Editing an antibody Fv against a putative pterin-4-alpha-carbinolamine dehydratase

The target is a putative pterin-4-alpha-carbinolamine dehydratase from an Elusimicrobiota bacterium.

Target sequence: MESAQKELSELADLEFTPYHPGSPIPQDEGLSIILDQLGGGWSIDAKRRLVKEFRFKDFREALAFADRVGEFAESVHHHPEITVGWGFAKVSVWTHAIDGLCESDFVFAAKVDALE

Starting Fv, with each chain numbered sequentially: VH: QVQLVQSGAEVKKPGASVKVSCKASGYTSRFHEDHWVRQAPGQGLEWMGTINDIFFYRNYAQKFQGRVSMTRDTSTSTVYMELSSLRYEDTAVYYCARDQSIEKGGLIKILYDGMGYWGQGTLVTVSS VL: QSVLTQPASVSGSPGQSITISCTGTSSLLEKYDYVSWYQQHPGKAPKLMIYEVSKRPSGVSSRFSGSKSGNTASLTISGLQAEDEADYYCFSVLTIDLWVFGGGTKLTVL

The two are predicted to dock like this:
């Protein structure tokens, strides 16, 4: 595990701002560029959701991580779907108001990486 | 602080195009969003559009769709606004503006409604 | 004209408080707390006075305050001074990715 040397996206340096006027709805080309800036193993699924699976040694650690993500989600009033199983937690985030992705989702993802 | 310096006044004929530049200098956040705003003589402020270089979008007011193009040259820290098919009613002072940001505790907040930095304005006169 | 309606002019005497309103069509201002106010002296670029309804950027006098109730935002200037004589514009959301200015208000200090 290289957690001590993990690189975090610069997007984590932005203060989270909820979906708002002027938030871009990224074009497909822009989504690819933003996804590269985010890094960290995030991908965009067929439903335009930003998704990552986090790996852990057991269920307890996966659940503890999911709890930290949940606390963060409550603090910014932006809520992902979280799936927890033995040794993993999958986080799926998007903006319901547009049924898709905006910059808030990418900032959210970058900050979730910092919770690991 | 950020300074925005615009290109000089222009006189154009109807049907021509104009390209106004806006060069940023001084400390700037690595995350920024720029706007163009115009003001016809004796009239109020009119928002024309926004350009964002983090998420690579350009949003234009419907009135200007098809006639306006906003671009950026990152090597010179310059934003451009080009308005084509000029009409007499396009005579105005054109401003560039940048959203202010706040840096606190290692986090950067963009003031999305807060255009804190303004260029000096560029008068464009459309005259035959 | 604009979807944000401001009075064309307001006036007050030095030392008084005045309020400039900005009312949206329909429920335009009710969804988001993105209302900003700009002061413009003749021949000058606008200056940001208030953002996010009620917040002041660094360097703006506490005599300037903002609020919103329902679909109307307000800029209040207390302790009115001669240099407050200017045009004032509200600025807010038109749609998800578009912005709009109010028509502007000329403040005269008598």

However plausible they look, the structures and binding effects here are computed predictions, not measurements.

The prediction for the first candidate, heavy-chain E33→N/F56→M with light-chain I96→E, lists its effect on binding as favorable. Heavy-chain M56 keeps the old ring's contact with target I33 and adds G30, perhaps because a flexible side chain fits this helix better. Light-chain E96 hydrogen-bonds to target Y19, replacing packing there and a backbone bond to G22. Heavy-chain position 33 stays peripheral. The credit cannot be divided, and all three edits enter the running best.

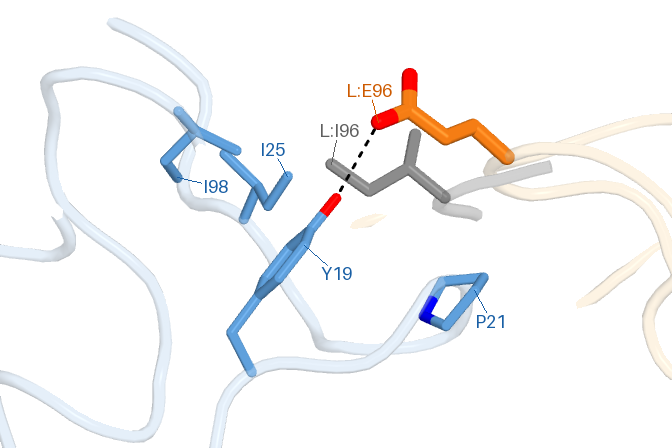
Light-chain I96→E near target Y19 and P21, with the old side chain gray, the new one orange and target residues blue. Dashes in these pictures mark polar contacts in a single prediction; the description keeps to bonds found in a majority of the models.

In the heavy-chain R30→H/N33→I/M56→H variant, the predicted hold on the target is far weaker. No reliable pose emerges, so only the old contacts can guide us. Heavy-chain R30 forms a salt bridge with target E10 and a hydrogen bond with Q37, which a shorter, mostly neutral histidine may be unable to replace.

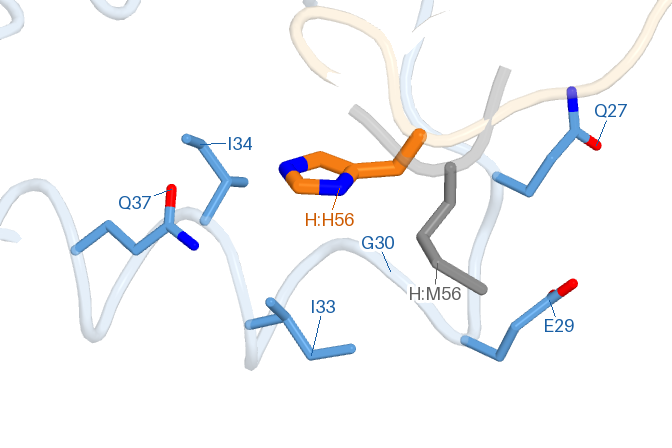
Heavy-chain M56→H, laid onto the earlier design's pose, near target G30 and I33.

Relative to the running best, heavy-chain M56→L/K109→E with light-chain L28→D seems to leave modelled complex formation about the same. Heavy-chain L56 covers target G30 and I33 as methionine does, and also reaches E29. Heavy-chain E109 only grazes target E15, as like charges might, while light-chain D28 has no lasting contact. Gains and losses may cancel, and the edits are not kept.

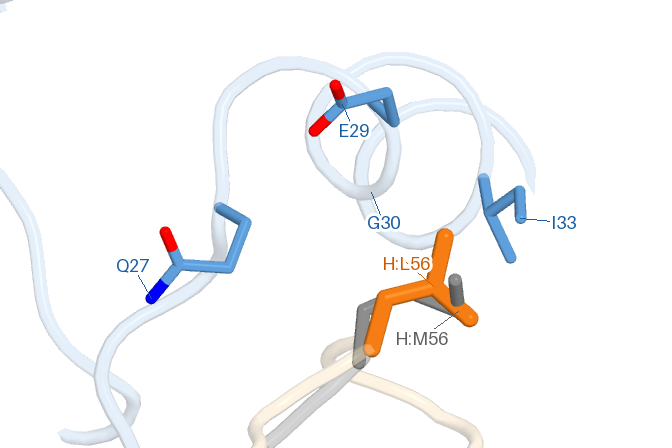
Heavy-chain M56→L beside target E29, G30 and I33.

The heavy-chain I54→T and light-chain V93→L form is predicted to grip the target less tightly. Light-chain L93 adds target G22 to its contact with P21, and heavy-chain position 54 stays marginal. Elsewhere, despite some new packing, heavy-chain Y112 loses target T17 and H20. The larger leucine may disturb how that target loop sits, though the threonine could also be responsible.

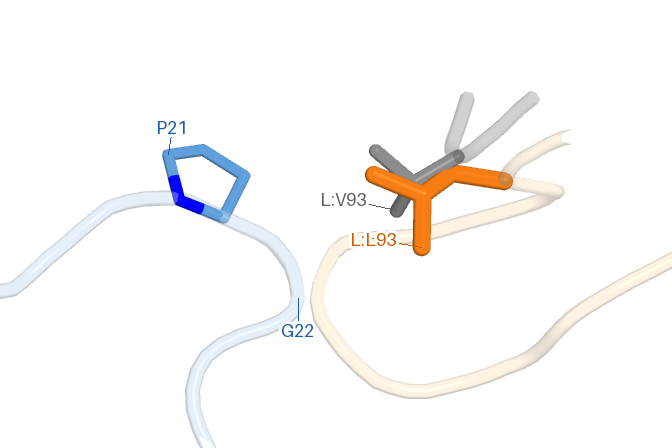
Light-chain V93→L beside target P21 and G22.

In silico, the affinity of heavy-chain R30→S/L107→A declines relative to the running best. The serine gives up arginine's salt bridge to target E10 and hydrogen bond to Q37. The alanine rests against target E15, whereas leucine lies on D13. Removing a positive charge from this acidic patch is a plausible cost, but neither edit is tested alone.

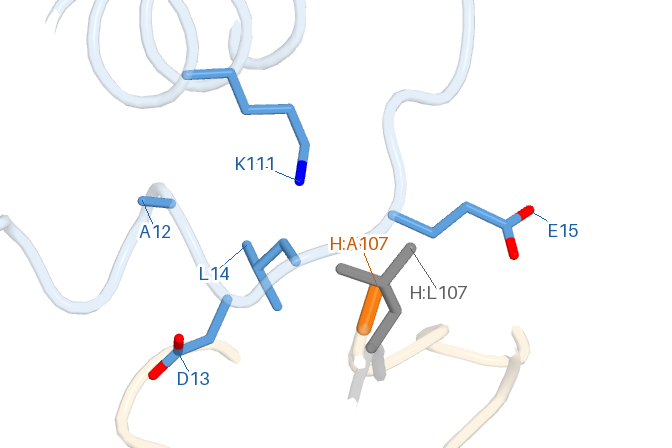
Heavy-chain L107→A near target D13, L14 and E15.

Calculations indicate that heavy-chain R30→K/I108→L with light-chain L28→E strongly disfavors complex formation. The binder cannot be placed with confidence. In the running best, heavy-chain I108 pairs its backbone with target D13 and E15 and leans on L14. Leucine may support that pairing less well, and lysine lacks arginine's range of hydrogen bonds, but the contacts do not explain so large a drop.

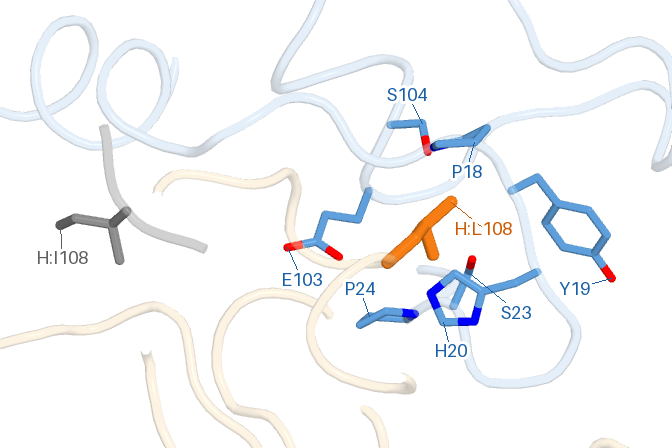
Heavy-chain I108→L, laid onto the earlier design's pose, with target Y19, H20, P24 and E103 drawn.

For heavy-chain F55→V/M56→N, the predicted effect on binding is unfavorable. Heavy-chain F55 spans target P24, I34, E103 and F106, while valine reaches only P26 and I34. The asparagine exchanges packing on target G30 and I33 for a hydrogen bond to E29. That bond probably cannot repay the loss of so much nonpolar contact.

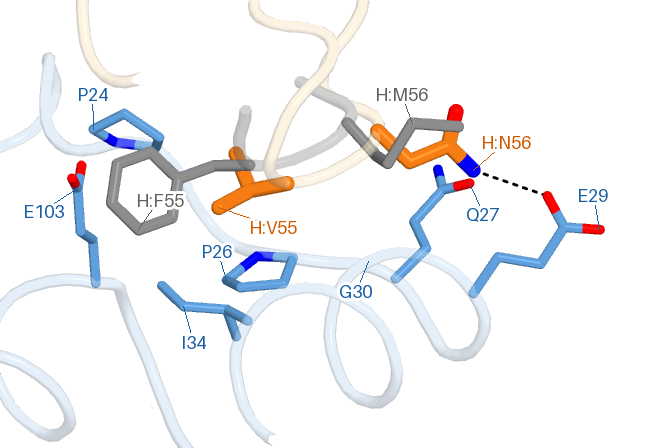
Heavy-chain F55→V/M56→N among target P24, P26, E29 and I34.

In the heavy-chain S29→T/F31→I/Y57→R variant, the computed hold is far weaker, and no trustworthy pose results. Heavy-chain S29 has no stable contact to lose, but F31 lies against target E10, L11 and L14, and heavy-chain Y57 rests on target P24. Losing either aromatic ring could plausibly unsettle the interface.

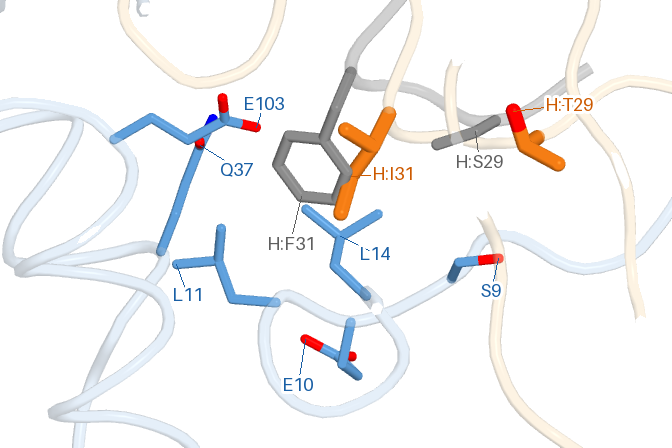
Heavy-chain S29→T/F31→I with target E10, L11 and L14.

Against the running best, heavy-chain Y57→D/L107→R/I108→V appears to leave predicted complex formation essentially unaffected. The aspartate trades packing on target P24 for hydrogen bonds to Q27 and the I25 backbone, and the arginine only brushes target D13. The valine preserves the backbone bonds to target D13 and E15, suggesting that another beta-branched residue can serve here. The running best stays as it is.

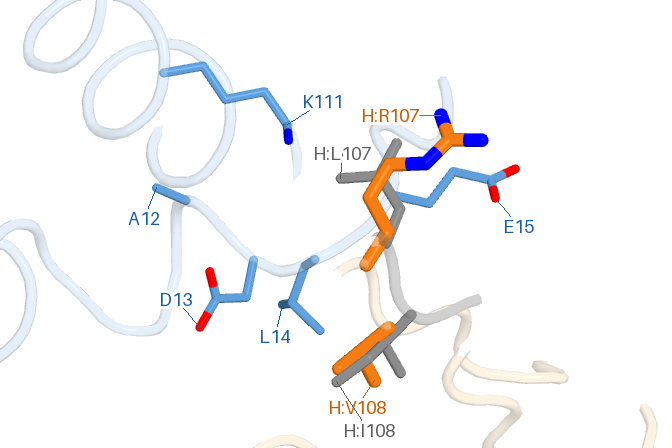
Heavy-chain L107→R/I108→V alongside target D13, L14 and E15.

The light-chain V93→M/T95→Y/D97→S form is expected to grip less tightly. The methionine contacts target G22 in place of P21, the tyrosine finds no steady partner, and the serine bonds to the backbone of target S23. Meanwhile heavy-chain F55 loses target P24 and I34, so light-chain edits may exact their cost across the interface.

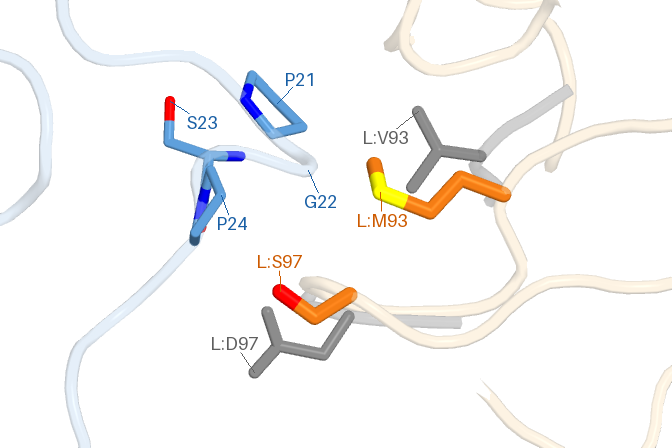
Light-chain V93→M/D97→S near target P21, G22 and S23.

In silico, the affinity of heavy-chain N52→Q/D99→S improves over the running best. Glutamine, longer by a methylene, settles against target P24, which asparagine hardly reaches. Heavy-chain position 99 makes no stable contact before or after, although removing its negative charge may help against an acidic target. Both edits are carried forward.

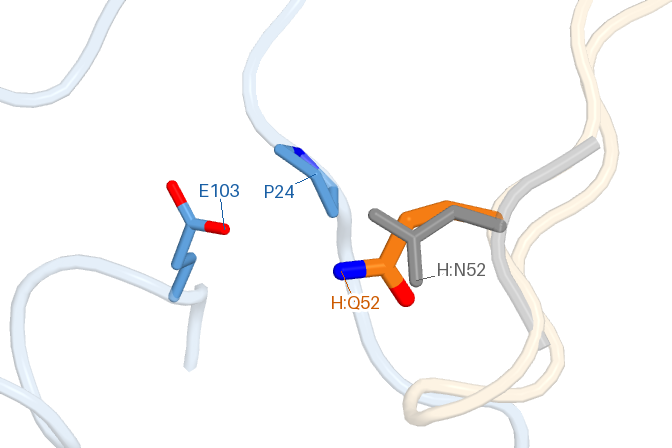
Heavy-chain N52→Q with target P24 and E103.

Calculations indicate that heavy-chain F55→L with light-chain L28→Y/V93→I disfavors complex formation. Heavy-chain L55 retains target P24, P26 and I34 and a backbone bond to Q27, but loses E103 and F106. Light-chain Y28 gains target P21, and light-chain I93 keeps it. As with valine earlier, being hydrophobic may not be enough to replace the heavy-chain ring.

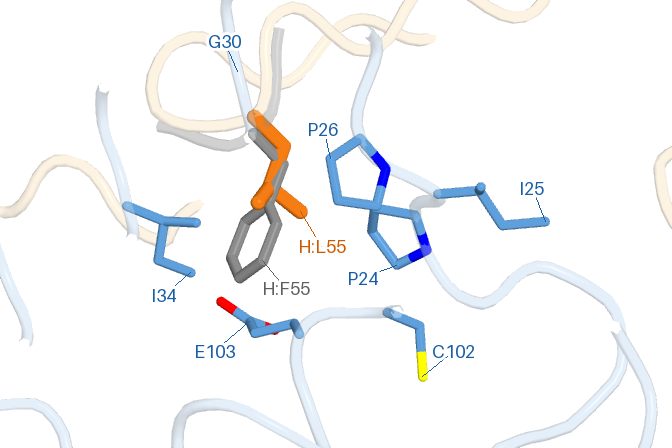
Heavy-chain F55→L among target P24, P26, I34 and E103.

The prediction for heavy-chain M56→Y/Y57→Q/K109→F gives its effect on binding as strongly unfavorable. There is no dependable pose to inspect. In the running best, the methionine lies along target Q27, E29 and G30, the tyrosine on P24 and I25, and the lysine on E15. Rigid rings may fit poorly where flexible side chains sit, but the cause remains open.

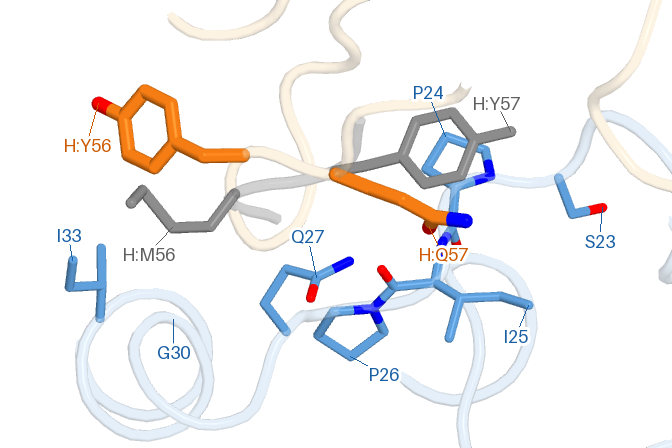
Heavy-chain M56→Y/Y57→Q, laid onto the earlier design's pose, near target P24, I25, Q27 and G30.

With heavy-chain Y57→R/Y112→L and light-chain D97→E, the modelled hold is far weaker, and the binder's placement is uncertain. Heavy-chain Y112 contacts target T17 and H20 and hydrogen-bonds to E103, a bond that a leucine side chain cannot make. Light-chain D97 bonds to target P21 through its backbone, which glutamate could in principle preserve. Heavy-chain Y57→R again accompanies a large drop, though never alone.

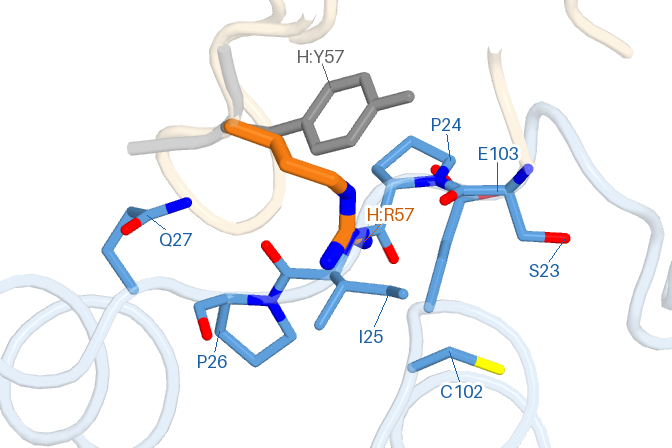
Heavy-chain Y57→R, laid onto the earlier design's pose, near target P24, I25 and Q27.

Relative to the running best, heavy-chain Y112→F with light-chain L28→G/Y32→Q seems to disfavor complex formation in the model. Without the hydroxyl, heavy-chain F112 loses the hydrogen bond to target E103. Light-chain Q32 merely skims target P21, where tyrosine covers both H20 and P21, and light-chain position 28 remains out of steady contact. The pose also shifts, suggesting that one or both tyrosines help orient the binder.

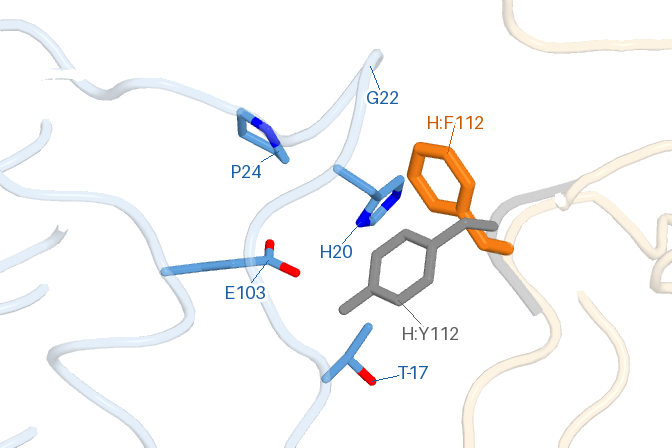
Heavy-chain Y112→F with target H20, G22 and E103.

The heavy-chain H32→S/S101→T and light-chain L28→D form is predicted to grip more tightly. None of these positions contacts the target steadily before or after, so the effect is presumably indirect, perhaps through loop shape. Heavy-chain D113 gains a hydrogen bond to target H20, heavy-chain F31 reaches target E103, and heavy-chain Y112 exchanges target H20 for P24. All three edits are kept.

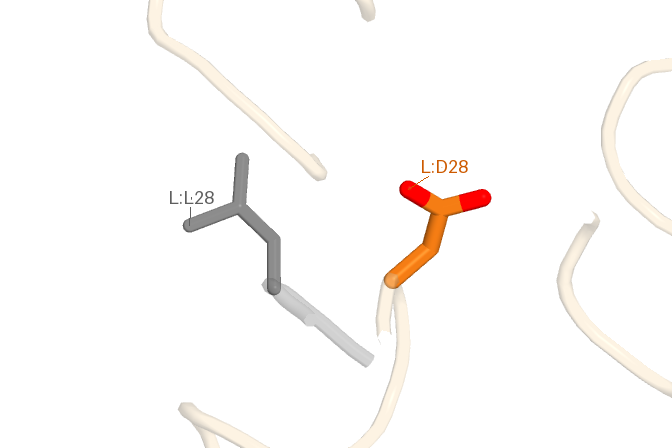
Light-chain L28→D, with the old binder laid onto the new pose and no target residue close enough to draw.

This candidate is the overall best, and it is predicted to bind far better than the starting design. It carries heavy-chain H32→S/E33→N/N52→Q/F56→M/D99→S/S101→T and light-chain L28→D/I96→E.

Final design: VH: QVQLVQSGAEVKKPGASVKVSCKASGYTSRFSNDHWVRQAPGQGLEWMGTIQDIFMYRNYAQKFQGRVSMTRDTSTSTVYMELSSLRYEDTAVYYCARSQTIEKGGLIKILYDGMGYWGQGTLVTVSS VL: QSVLTQPASVSGSPGQSITISCTGTSSDLEKYDYVSWYQQHPGKAPKLMIYEVSKRPSGVSSRFSGSKSGNTASLTISGLQAEDEADYYCFSVLTEDLWVFGGGTKLTVL

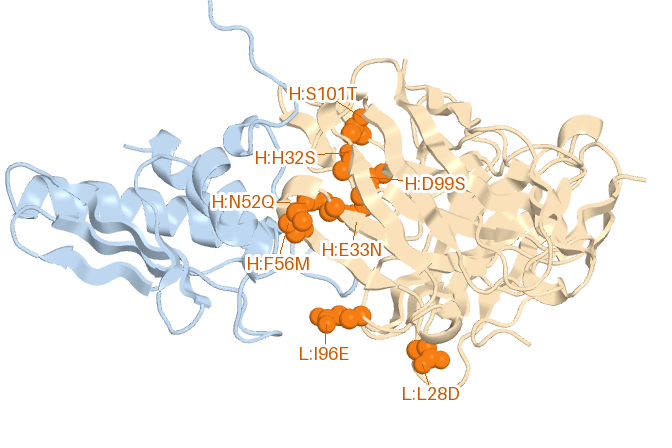
The whole final complex, with the target pale blue, the binder pale orange and side chains that differ from the start as orange spheres.

Because every candidate combines edits, preferences at single positions are inferences. The predictions favor an interface built on aromatic residues: heavy-chain F55 across target P24, I34, E103 and F106, heavy-chain F31 against target L11 and L14, heavy-chain Y112 hydrogen-bonded to target E103, and light-chain Y32 over target H20 and P21. Around these, they favor heavy-chain glutamine at 52 to reach target P24, methionine or leucine at 56 along the helix bearing target G30 and I33, and isoleucine or valine at 108, where the backbone pairs with target D13 and E15. On the light-chain side, they favor a compact valine at 93 beside target P21 and accommodate glutamate at 96, bonded to target Y19.

The predictions argue against shrinking heavy-chain F55, removing the hydroxyl of heavy-chain Y112, or enlarging light-chain V93. Heavy-chain position 57 tolerates aspartate, while candidates with arginine or glutamine there fare much worse. Every replacement of heavy-chain R30 also comes with weaker predicted binding, so keeping it is the cautious choice, even though it is not among the final model's main contacts.